Biochemist: The target is a PTS EIIA type-2 domain-containing protein from Spirochaetales, and the binder is a 66-residue minibinder.

Target: MINFETILKPSCAAVRVAAANKDEALEATVRLLASGGKVSDPAKLLEDIRAREKLSSTGIGEGVAVPHALCEAIPETVLAVLRLAEPVDFGAIDGSPVDLIFMMAGPRGETTLHLKLLSKLARLLHDEEFRKAARAAPDGDALARLLFERD

Starting design: SNLKYKLFIMKMAEIFLEQLLKILGDQAALNEGYEFIKKVLRQMGVSEKDVERVIELMKEVVEANQ

This is the structural model for those sequences.
Amino acid sequence: MINFETILKPSCAAVRVAAANKDEALEATVRLLASGGKVSDPAKLLEDIRAREKLSSTGIGEGVAVPHALCEAIPETVLAVLRLAEPVDFGAIDGSPVDLIFMMAGPRGETTLHLKLLSKLARLLHDEEFRKAARAAPDGDALARLLFERD
Amino acid sequence: SNLKYKLFIMKMAEIFLEQLLKILGDQAALNEGYEFIKKVLRQMGVSEKDVERVIELMKEVVEANQ
């Protein structure tokens, strides 16, 4: 079964990323995801992420958001993990600003895989100790390794 | 708090349902999805009674949309 190491390149994890608001945070996360070399059209991906986010916030509480999209520009499912330097308003369900963003994108034919991966993320992100460790990670490599270790 | 926990579960259930609605017409994929969601909810500490209610509600929404 697909695990986090399969879909997350360590180079697609970053900490202390500057963003003034939700829109800038989404843009920064798409750029991070695209840096992994599997996003043929980052502008289209950003458009699809924004369209999904407009329907309802993916801020799931406790300062965490999971923006996601099925996008034709993505040949295989990929993940980026980003910690913001300062939290931003995301319209999260609990009213908390978001500093931890887990963005997942993949091809339209992989919806069942997306469900499974979003479900695995939900279990991990529910864990207070994981969220504390993610907020304490000194760099993107350490942040990625947290996901790999908890997989 | 219990409220923060409930809000987290509610939002995740909404996101799971969103994915299920994208696979309408594929009952095998839907059934696999329900089983996986149940597994995850249990791992998050959701009671069996509440897991059954959430899944039942999801099935009702999915069936209403087919």

How does the binder sit?

Structural biologist: All the structures and binding effects here are computed predictions, not laboratory measurements. Along the binder's first helix, F8 lies against target I60, A122, L125 and H126, K11 hydrogen-bonds to the backbone of target S57, and E18 forms a salt bridge with target R52. The second helix lies along the target helix bearing L115, K116 and R123. Each candidate is compared with the parent, the best design so far.

Biochemist: Might the F8R, E18K candidate be expected to bind more poorly?

Structural biologist: Yes, far poorer binding is expected. No reliable pose emerges, so the new contacts are unknown. Plausibly, arginine brings charge into a largely hydrophobic site, while lysine faces a like charge in target R52.

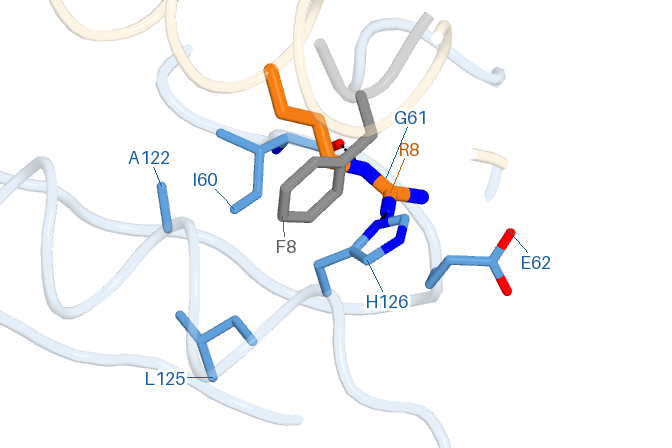
F8R near target I60, A122, L125 and H126, with the old side chain gray, the new one orange and target residues blue. Only one of the repeated predictions is pictured each time, with dashes for its possible hydrogen bonds; a bond that most other predictions lack is treated as absent in the text.

Biochemist: How would I23M change the interaction?

Structural biologist: It is predicted to strengthen it. On the first helix, isoleucine touches only target T111, whereas methionine also reaches T112 and L115, probably because it is longer and more flexible. I23M is carried forward.

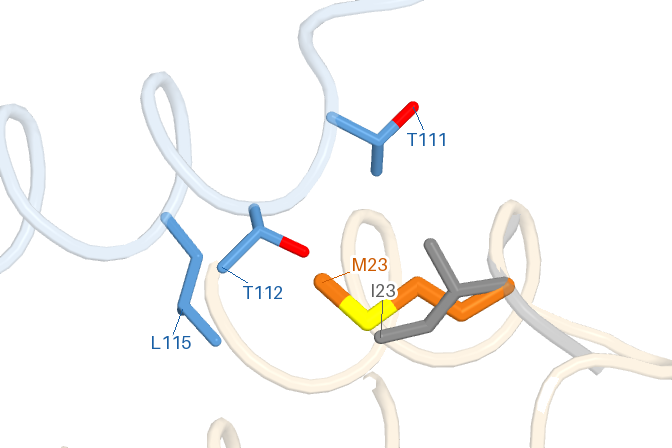
I23M beside target T111, T112 and L115.

Biochemist: Is Y5S with N65H likely to gain or lose affinity?

Structural biologist: A large gain is predicted. Tyrosine rests against target H126, while the small serine hydrogen-bonds to it. Binder position 65, on the third helix, has no lasting target contact either way. The hydrogen bond may help, but neither substitution is tested alone. Both join the parent.

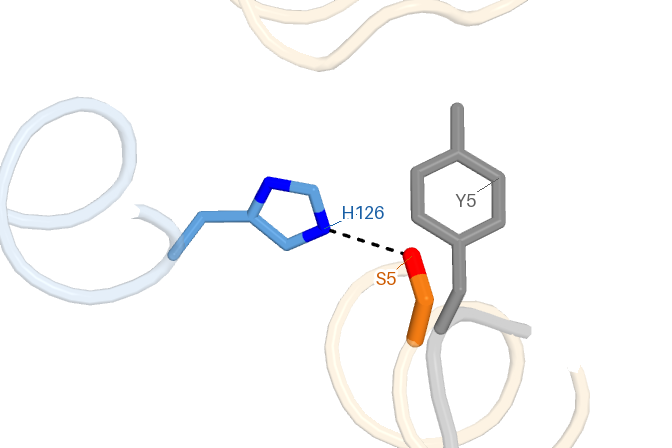
Y5S beside target H126.

Biochemist: Does F8Y with K11V make this a weaker binder?

Structural biologist: Yes, much weaker in the prediction, with no dependable placement on the target. Tyrosine adds a hydroxyl in mostly nonpolar surroundings, and valine lacks the amine lysine can offer the backbone of target S57. Either could be responsible.

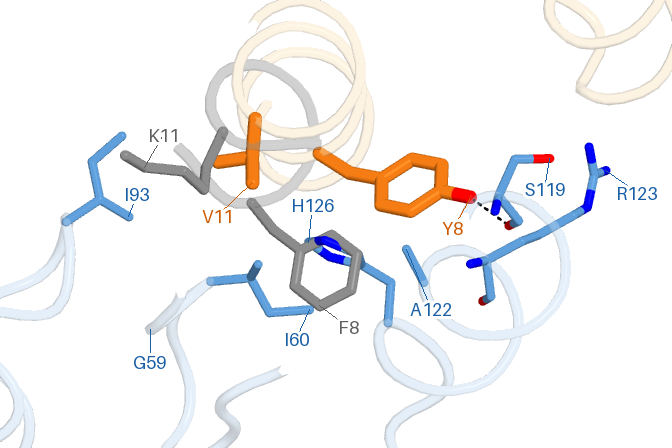
F8Y and K11V with target I60, I93, A122 and H126.

Biochemist: In your opinion, does G33I with F36M push affinity up or down?

Structural biologist: Down, as modelled. On the second helix, glycine only grazes target L115, while isoleucine meets T112, L115 and K116. Methionine keeps target K116 and trades M1 for L115 and S119. However, binder F16 and M23 both lose target L115, so the new packing may displace the old.

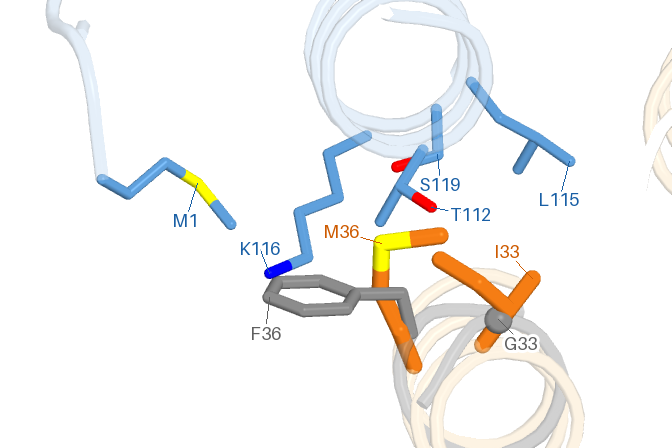
G33I and F36M with target M1, T112, L115, K116 and S119.

Biochemist: Might F16V with L20N bind more poorly?

Structural biologist: Yes, a large loss is expected. Binder F16, on the first helix, covers target L115, L118 and S119, but valine retains only L115. Binder position 20 merely brushes that leucine before and after. Lost aromatic packing is a reasonable explanation, though the polar asparagine may contribute.

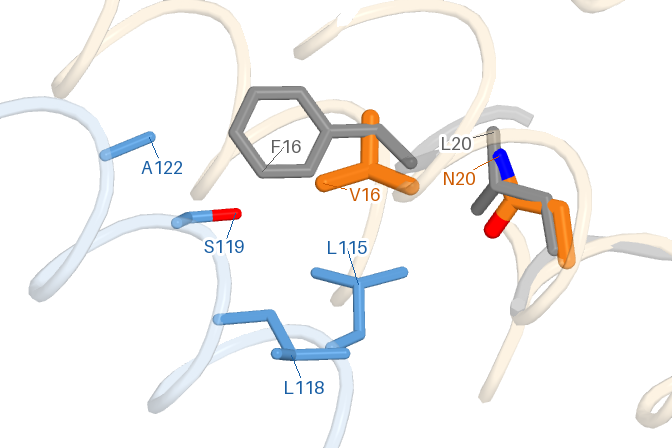
F16V and L20N with target L115, L118, S119 and A122.

Biochemist: How would V61T change the interaction?

Structural biologist: It likely wouldn't, according to the prediction. Neither side chain at this third-helix position steadily touches the target. The parent keeps valine.

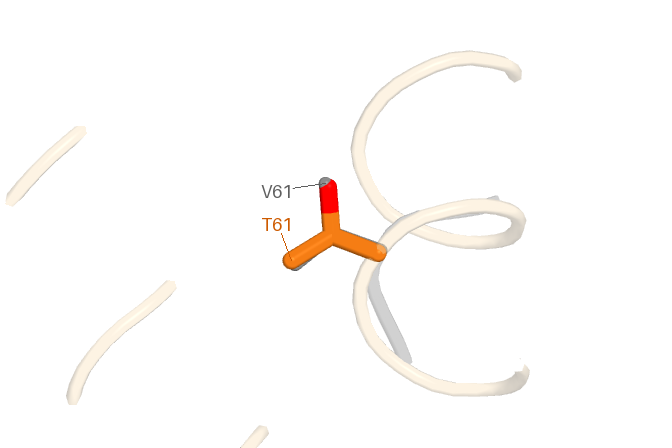
V61T, with no target residue near enough to draw.

Biochemist: Assess whether F8V with L20F is likely to gain or lose affinity.

Structural biologist: It is expected to lose a great deal. The new phenylalanine settles against target L115, but valine only skims the site binder F8 fills, and binder S5 loses its hydrogen bond to target H126. Packing gained elsewhere apparently cannot compensate.

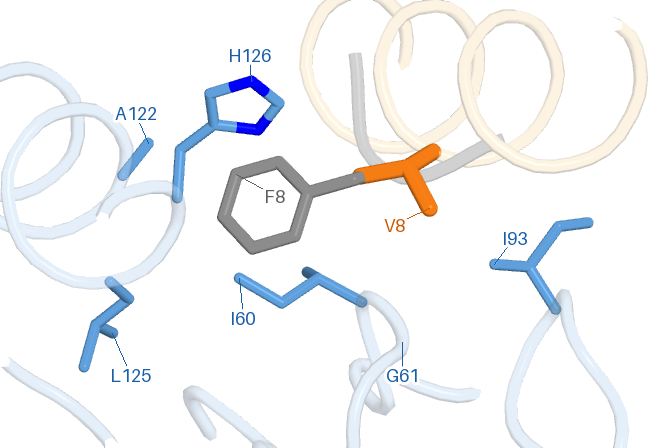
F8V with target I60, I93, A122, L125 and H126.

Biochemist: Does S5N with K22N weaken the binder?

Structural biologist: No, predicted binding is about the same. Binder N5 preserves the hydrogen bond to target H126, and binder N22 keeps target T111 while adding L70. Binder K4 loses target E62 and binder F8 loses target A122, so the changes may cancel. The parent stays.

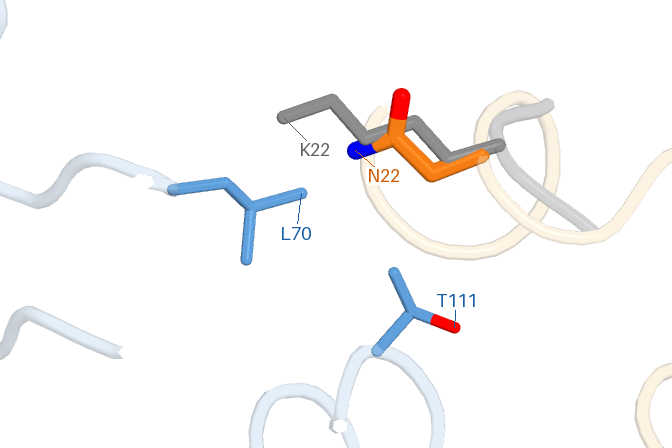
K22N beside target L70 and T111.

Biochemist: Which way does F8V with K11R push affinity?

Structural biologist: Far down, by the prediction. Arginine reproduces lysine's contacts with target S57, I60 and I93. Valine again scarcely reaches target I60 and H126, and the binder's S5 hydrogen bond disappears. That points toward F8V, although it is not isolated here.

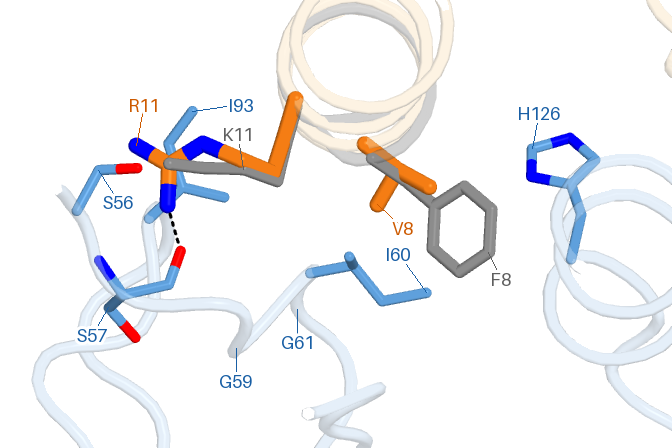
F8V and K11R with target S57, I60, I93 and H126.

Biochemist: Might F8L with M12Y be expected to bind more poorly?

Structural biologist: Yes, much poorer binding is expected. Leucine makes only glancing contacts, while tyrosine keeps methionine's partners, target I60 and A122, and adds H126. The binder shifts, and its K4, S5 and L7 each lose a contact. A neighbouring ring seems unable to stand in for binder F8.

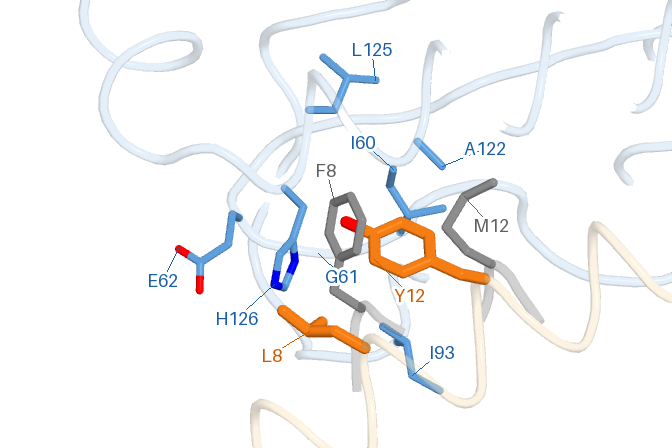
F8L and M12Y with target I60, A122, L125 and H126.

Biochemist: How would F8H alone change the interaction?

Structural biologist: It is predicted to weaken it greatly. Histidine still meets target I60, L125 and H126, and even hydrogen-bonds to the backbone of A122, so the contacts hardly explain the loss. Burying a more polar ring may cost more than that bond repays.

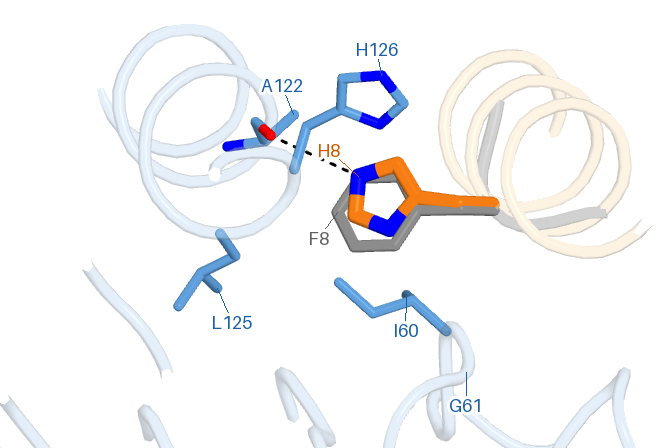
F8H with target I60, A122, L125 and H126.

Biochemist: Is L7Y likely to gain or lose affinity?

Structural biologist: Likely to lose it, as computed. Both side chains lie against I93 and D94 in a target loop, and the contacts offer no clear reason for the drop.

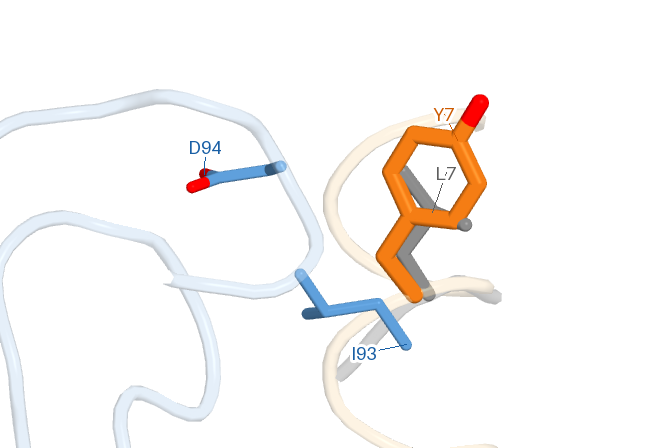
L7Y beside target I93 and D94.

Biochemist: Does M23W make this a weaker binder?

Structural biologist: Yes, it is modelled as far weaker. Tryptophan keeps target T111, T112 and L115 and adds a hydrogen bond to T111. Yet binder F16 loses target L118, and binder E32 loses its salt bridge with target K116. The rigid bulk may disturb a fit that methionine adapts to.

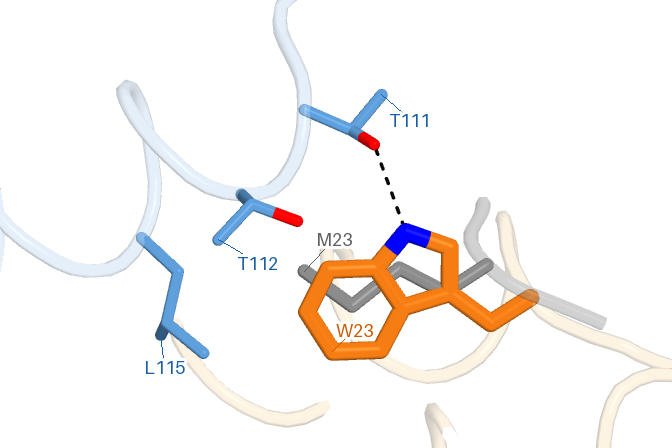
M23W beside target T111, T112 and L115.

Biochemist: Would you say E32I with F36I pushes affinity up or down?

Structural biologist: Up, in the prediction. On the second helix, position 32 exchanges its salt bridge with target K116 for packing against T112, while position 36 keeps target K116 and loses M1. Compact hydrophobic side chains may suit threonine's methyl group and lysine's aliphatic stem, though the two effects cannot be separated. Both substitutions enter the parent.

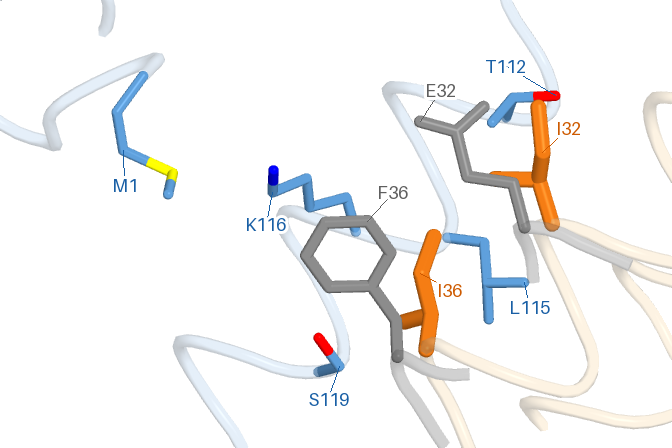
E32I and F36I with target M1, T112 and K116.

Biochemist: Might I36Y with V40L bind more poorly?

Structural biologist: Yes, poorer binding is expected. Tyrosine still touches target K116. Leucine keeps target S119 and R123 and adds A122, which binder M44 loses, suggesting that the added bulk competes with a neighbour.

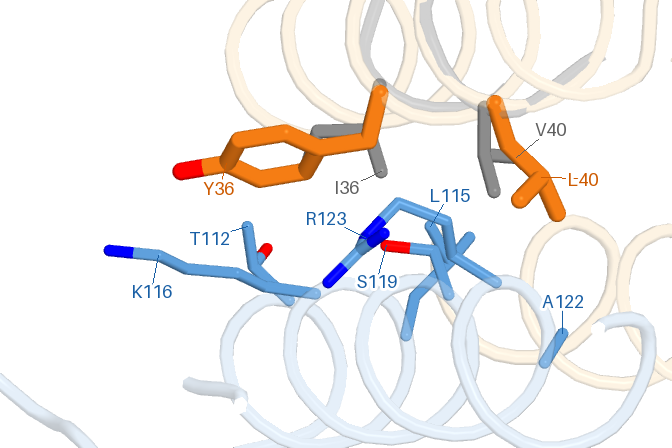
I36Y and V40L with target K116, S119, A122 and R123.

Biochemist: Which design comes out best overall?

Structural biologist: The one carrying Y5S, I23M, E32I, F36I and N65H. It is predicted to bind far better than the start, with a confidently modelled interface.

Final design: SNLKSKLFIMKMAEIFLEQLLKMLGDQAALNIGYEIIKKVLRQMGVSEKDVERVIELMKEVVEAHQ

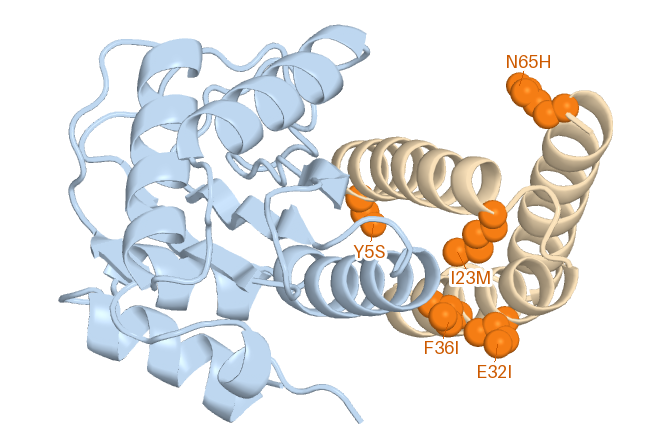
The final complex, with the target pale blue, the binder pale orange and side chains that differ from the start as orange spheres.

Biochemist: What does this target want from a binder?

Structural biologist: The predictions favor phenylalanine at binder position 8, against target I60, A122, L125 and H126. Every candidate replacing it fares far worse, although only histidine is tested alone. The favored first helix also keeps K11 at the backbone of target S57, F16 over target L115 and L118, and E18 paired with target R52, though that evidence comes from paired substitutions.

Around these, the predictions favor a small hydrogen-bonding residue at binder position 5, leucine over tyrosine at 7, flexible methionine at 23, and isoleucines together at 32 and 36. They discourage smaller or more polar residues at 8, tryptophan at 23, and second-helix bulk that appears to gain contacts at its neighbours' expense.